# Mutating a minibinder against a DinB family protein

The target is a DinB family protein from an Acidimicrobiia bacterium.

Target sequence: MERPIRSKAVSERQNLAEFLDYQRATILLKTHGLDSTQAATRSVTPSTLTLAGIVKHLAWVEDHWFQWIFNGVDTIEPWASAPFDQDRDWEFNTARDDDIADTRILYEQACERSRRVYEGAGLDDLSVGMRDNEPFSMRWIMLHMIEETARHAGQADLLREAIDGETGQ

Starting binder sequence: SELLRDLRKAKFAVYHAEDGEDLDDVLASLDIDDPRLRALLESEEFREYWALPKEERTKEIFRAFRRFIREALQ

The two are predicted to dock like this:
């Protein structure tokens, strides 16, 4: 599986979008070829992280930031019914109950919904959602998404290696 | 969409407006095409929020934008 190119001498928007797509593709690469049991394995003690949990979490993070926070649009299932108020780690805790193939599709679809949002937005456009009475620019959100996806990709590297010895960034 | 584009313009202008800035001046600078959003911006509710100090104004207006989006997309 080839990852998308990160063009160099292009606009800021294209740089941000391609950097995010590269990290998204890395997440999918690290779960490629695994069955659901392997993906649900807590392979790096004492961490409770799993590859399945990371993918499901990132699917939620995609919709949370681009749909809920930026556009102010209610998120769809499975997030709409998720009891996050009772279980802050619900998506991590429930990932083991899902087929990894379905979770990968969930993530891919969330990423595509996100692309439609920022394709139509200026980088200085402000979110509806706020933190500490301050909205987020689209630029900030895209930078945050690159940061978070890349940190999880680093966690995924170690989890995958512990499962079957597969390496590479 | 025209609605989301207009809303993004309105959010930017509202957030960056100075404390005490005249709402009519802010709205005059916007080219809002969506009639539902225009009705919100011209409403008595919006003017009541605008009379608040900037920090409280921002909070109430962004909550109003979120409610508006939820209703408009149903």

All structures here are models, and the effects on binding are computed estimates that no experiment has tested.

## Design 1: Lys11→Val + Thr58→Ile

Q: What happens with hydrophobic side chains at binder positions 11, in helix 1, and 58, in helix 5?

A: The pair is predicted to boost binding greatly and becomes the parent sequence. Lys11 hydrogen-bonds to the backbone of target Leu126 and touches Val128; valine instead packs against Leu126. Ile58 keeps threonine's contact with target Met130 and adds Asn133. Both greasy patches plausibly suit nonpolar partners, though the mutations' shares cannot be separated.

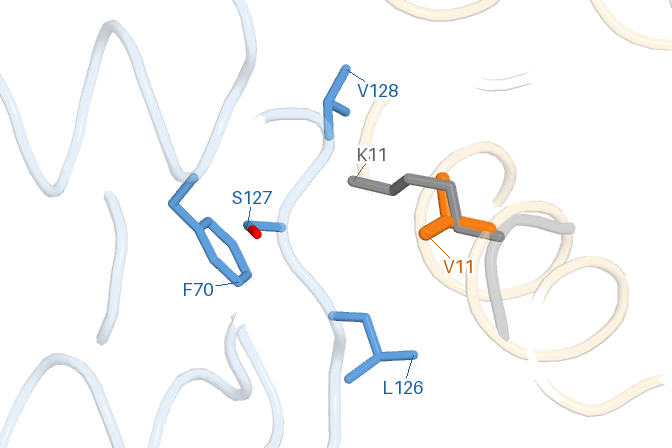
Lys11→Val near target Leu126 and Val128, with the old side chain gray, the new one orange and target residues blue. Each close-up shows one of several predicted models, with close polar atoms joined by dashes; some don't hold up in repeat predictions, and the text doesn't count them.

## Design 2: Leu7→Gln + Ile69→Arg

Q: How do polar residues fare at these positions in helices 1 and 5?

A: They are predicted to be very harmful, so the parent sequence stays. Gln7 only grazes target Val128, where leucine packs. Arg69 trades isoleucine's contact with target Gly72 for Asn71, Val128 and a hydrogen bond to Phe70's backbone. These gains may not repay placing polar groups beside hydrophobic Val128.

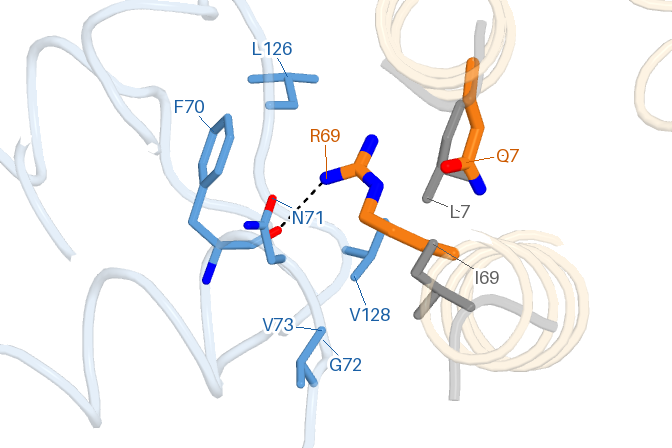
Leu7→Gln and Ile69→Arg near target Phe70, Gly72 and Val128.

## Design 3: Leu4→Phe + Ile58→Met + Arg66→Gln

Q: What follows from one mutation early in helix 1 and two in helix 5?

A: Predicted binding diminishes, and the set is dropped. Phe4 rests on target Asn71 and Val73, whereas leucine merely brushes Asn71. However, Met58 loosens from target Met130 and Asn133, and Gln66 meets Val128 while losing arginine's packing and backbone hydrogen bonds at Trp68 and Gly72. The losses may outweigh the gain.

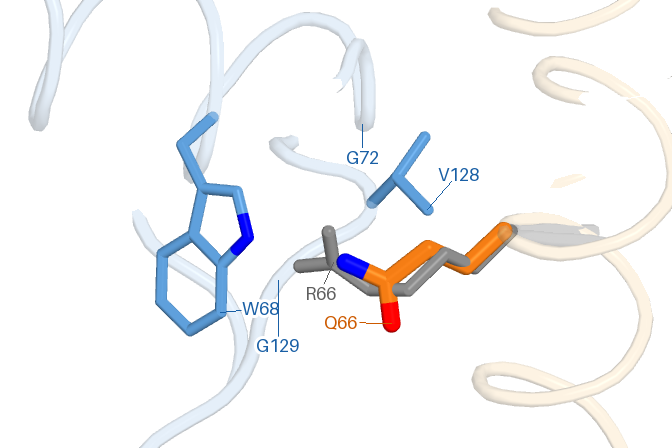
Arg66→Gln near target Trp68, Gly72 and Val128.

## Design 4: Arg8→His + Phe12→Thr + Ile69→Val

Q: What do smaller side chains do across both helices?

A: This combination is predicted to be helpful and is the new parent sequence. His8 keeps arginine's contacts with target Phe70 and Asp125, gives up Gly120 and Ala121, and hydrogen-bonds to Asn71 and the Leu126 backbone. Thr12 loses phenylalanine's contact with target Asp124 but stays on Leu126, also bonding to its backbone. Val69 adds target Val73 to Gly72. Short polar groups may suit this loop's available backbone, although no mutation is isolated.

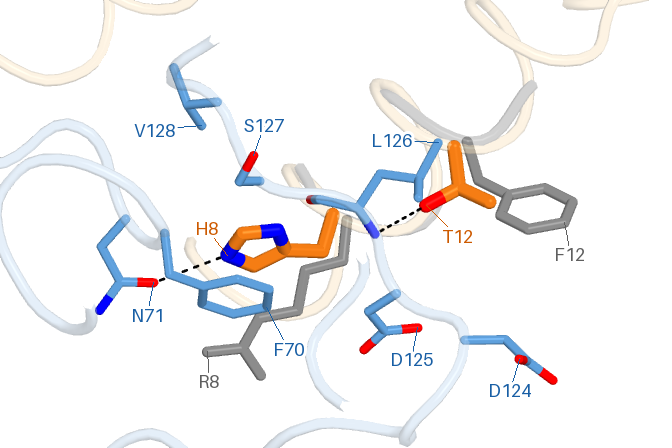
Arg8→His and Phe12→Thr near target Asn71, Asp125 and Leu126.

## Design 5: Glu55→Ala + Arg66→Glu

Q: What if helix 5 loses one charge and has another reversed?

A: The change is predicted to be harmless but no help, leaving the parent sequence in place. Position 55 bonds to target Asn133 through its backbone, which alanine preserves. Glu66 loses arginine's hold on target Trp68, while binder Arg70 gains Val73 and a hydrogen bond to Gly72's backbone, perhaps compensating.

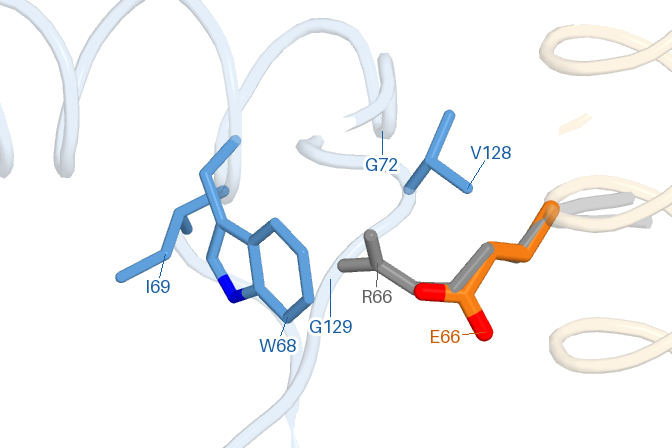
Arg66→Glu near target Trp68, Gly72 and Val128.

## Design 6: Leu7→Ala + Phe62→Pro

Q: How does the binder respond to alanine in helix 1 and proline in helix 5?

A: Binding is predicted to diminish sharply, and neither mutation is kept. Ala7 no longer reaches target Val128. Phe62 spans target Val128, Met130 and Pro135, but proline retains only Met130. This probably hollows out the hydrophobic interface, and proline may also distort the helix.

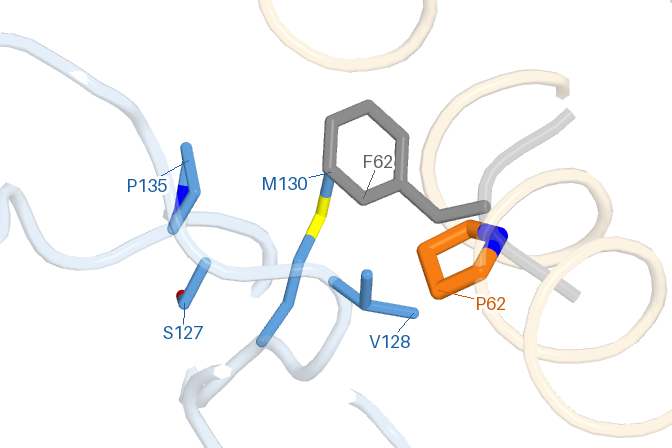
Phe62→Pro near target Val128, Met130 and Pro135.

## Design 7: His8→Arg + Tyr15→Phe

Q: What comes of restoring arginine and removing a hydroxyl in helix 1?

A: The pair is predicted to be harmful and is set aside. Phe15 packs against target Leu126 and Pro135 just as tyrosine does. Arg8 forms a salt bridge with target Asp125 and bonds to Gly120's backbone, but lacks histidine's bonds to Asn71 and Leu126. That exchange is the likelier cost.

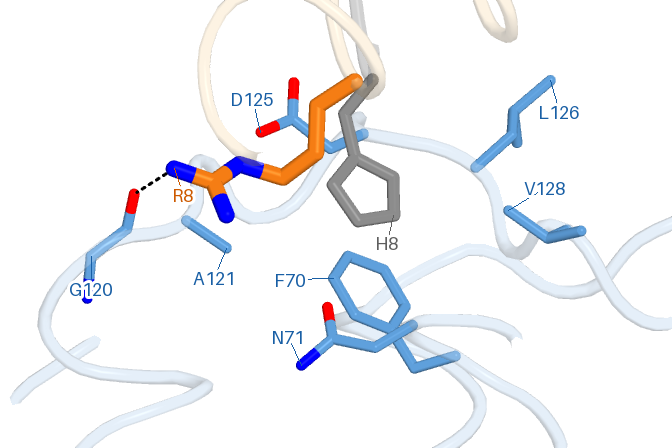
His8→Arg near target Asn71, Gly120, Asp125 and Leu126.

## Design 8: Phe65→Leu + Arg66→Lys

Q: How do conservative swaps at neighboring helix 5 positions turn out?

A: They are predicted to diminish binding, so the parent sequence stands. Leu65 loses phenylalanine's faint contact with target Val128. Lys66 keeps the positive charge but leaves target Trp68 for Val128. Since design 5 tolerates losing Trp68, these contacts alone do not explain the decline.

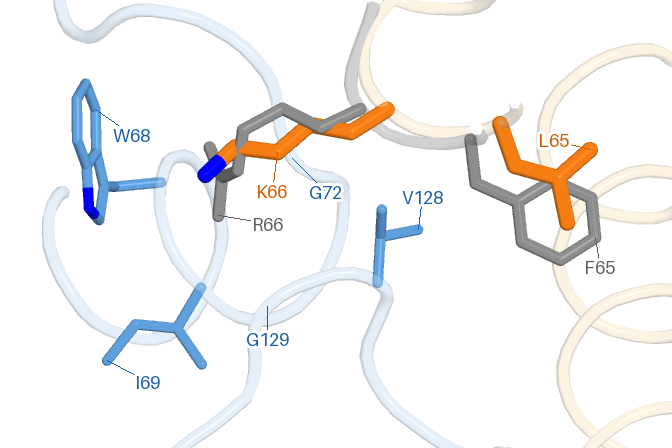
Phe65→Leu and Arg66→Lys near target Trp68 and Val128.

## Design 9: Tyr15→Phe + Arg66→Glu

Q: What happens when these previously seen mutations meet?

A: Predicted binding is essentially unchanged, and the parent sequence is retained. Phe15 keeps target Leu126 and Pro135 and adds Glu134. Glu66 again releases target Trp68 as binder Arg70 picks up Gly72 and Val73. Tyrosine's hydroxyl looks dispensable, which further implicates Arg8 in design 7.

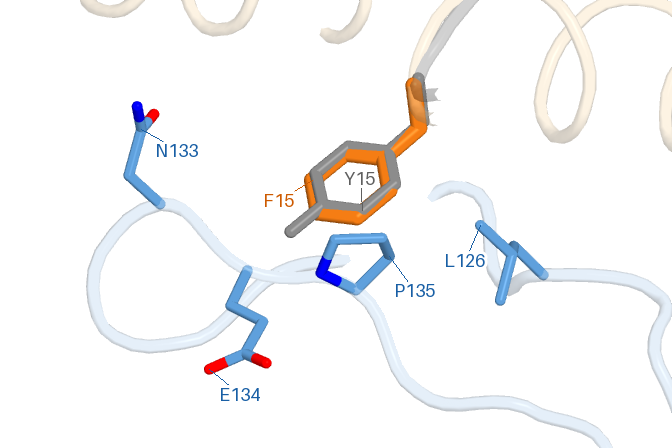
Tyr15→Phe near target Leu126, Glu134 and Pro135.

## Design 10: Leu4→Ala + Glu55→Thr

Q: What is the effect of shortening side chains near the starts of both helices?

A: It is predicted to be harmful, and the mutations are discarded. Ala4 loses leucine's contact with target Asn71, Thr55 loses the backbone hydrogen bond to Asn133, and binder Phe62 slips off Val128. Alanine preserves that bond in design 5, so threonine's branching may shift the local backbone.

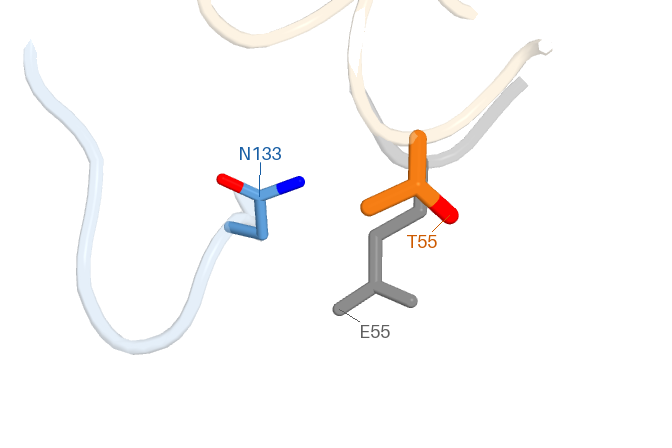
Glu55→Thr beside target Asn133.

## Design 11: Leu7→Glu + Ile58→Thr + Arg70→Met

Q: What if positions 7 and 58 turn polar while position 70, late in helix 5, turns nonpolar?

A: A steep drop in binding is predicted, so nothing carries forward. Glu7 hardly meets target Val128. Thr58 still touches target Met130, plus Asn133, but offers less nonpolar surface. Met70 contacts target Trp68 and Asp74 without arginine's salt bridge to the latter. Losing Leu7 is a recurring suspect, though never tested alone.

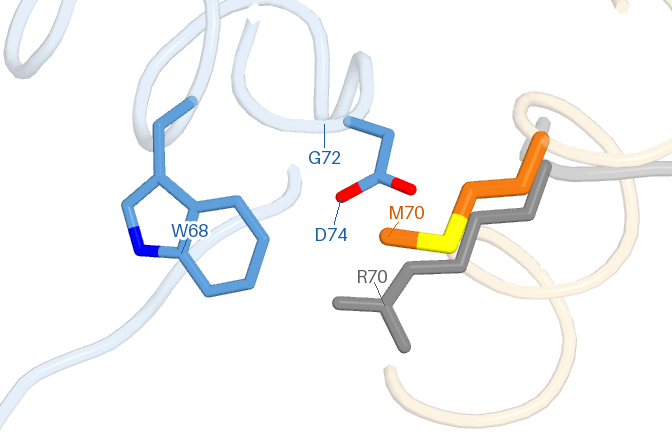
Arg70→Met near target Trp68 and Asp74.

## Design 12: Val11→Leu + Arg66→Met

Q: How does the interface take a larger residue at position 11 and an uncharged one at 66?

A: The pair is predicted to be very harmful and is not adopted. Leu11 extends beyond target Leu126 to Ser127 and Val128, and Met66 moves from Trp68 to Val128. Meanwhile, binder Leu7 loses Val128 and Arg70 loses its salt bridge. The newcomers may crowd Leu7 out.

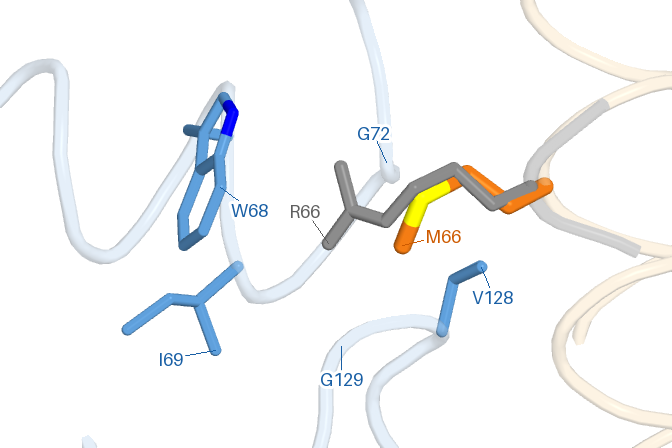
Arg66→Met near target Trp68 and Val128.

## Design 13: Arg5→Tyr + Arg70→Tyr

Q: What does tyrosine do in place of an arginine in each helix?

A: These swaps are predicted to be harmless, with no gain to displace the parent sequence. Either residue at position 5 just skims target Gly120. Tyr70 gives up the salt bridge and only brushes target Asp74, suggesting that this charge pair contributes little.

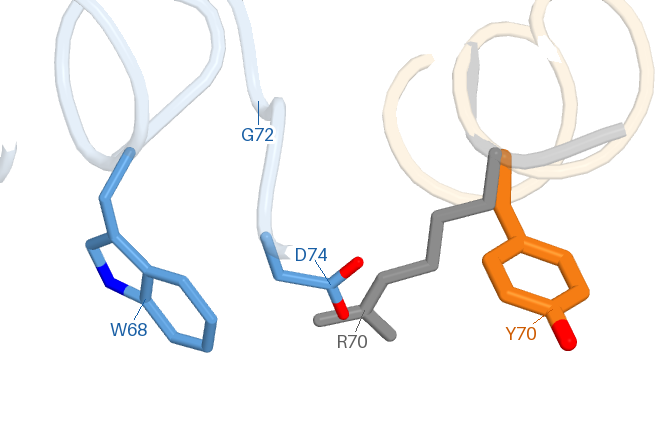
Arg70→Tyr near target Asp74.

## Design 14: His8→Lys + Arg66→Glu

Q: What results when Glu66 is paired with lysine at position 8?

A: Predicted binding diminishes markedly, and the parent sequence remains. Lys8 packs on target Phe70 and bonds to its backbone, but abandons Asn71, Asp125 and Leu126. Glu66 leaves target Trp68 for Val128. Because designs 5 and 9 tolerate Glu66, losing histidine's hydrogen bonds is the more probable cause.

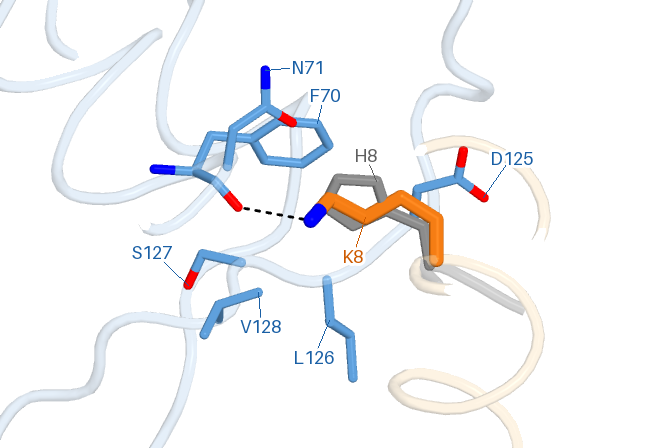
His8→Lys near target Phe70, Asn71 and Leu126.

## Design 15: Leu4→Phe + Arg70→Tyr

Q: What do aromatic rings at positions 4 and 70 do together?

A: They are predicted to boost binding, and both are kept. Phe4 adds target Val73 to leucine's Asn71 contact, Tyr70 lies against Asp74 without a salt bridge, and binder Leu73 regains Val73. Better covering of that valine may explain the gain. Phe4 also appears in design 3, so its value may depend on its partners.

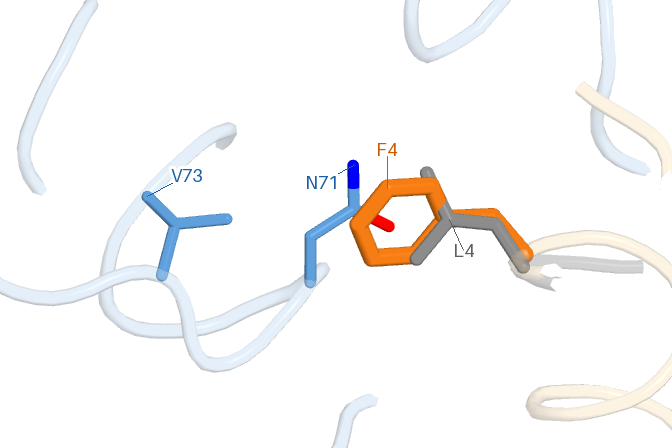
Leu4→Phe near target Asn71 and Val73.

## What this target wants from a binder

Design 15 is the best overall, with a confidently modeled interface and far better predicted binding than the start. It carries Leu4→Phe + Arg8→His + Lys11→Val + Phe12→Thr + Thr58→Ile + Ile69→Val + Arg70→Tyr.

Final binder sequence: SELFRDLHKAVTAVYHAEDGEDLDDVLASLDIDDPRLRALLESEEFREYWALPKEERIKEIFRAFRRFVYEALQ

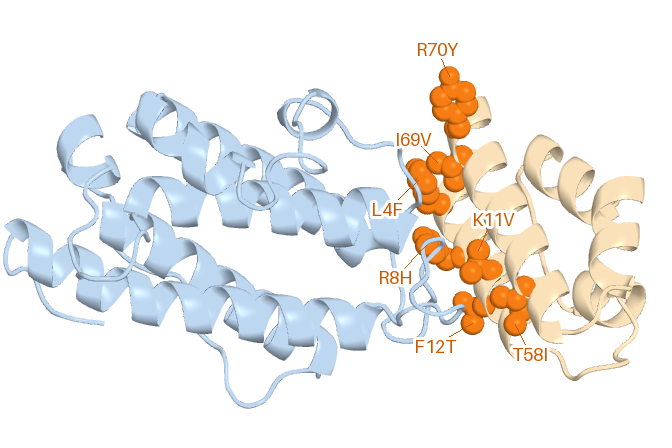
The final complex, with the target pale blue, the binder pale orange and side chains that differ from the start as orange spheres.

The predictions favor well-fitted hydrophobic side chains over the target loop containing Leu126, Val128, Met130 and Pro135: binder Leu7, Val11, Ile58, Phe62 and an aromatic ring at 15. They favor compact hydrogen-bonding residues, His8 and Thr12, toward the Leu126 backbone, with histidine also reaching target Asn71. Around target Asn71 to Asp74, they favor packing by binder Phe4, Val69, Tyr70 and Leu73.

Binder positions 5, 55 and 66 appear to allow some variation, and a salt bridge to target Asp74 seems optional. The predictions argue against polar or tiny residues at 7, long cationic ones at 8, extra bulk at 11 and proline at 62. Since every design combines mutations, these preferences for single positions remain inferences.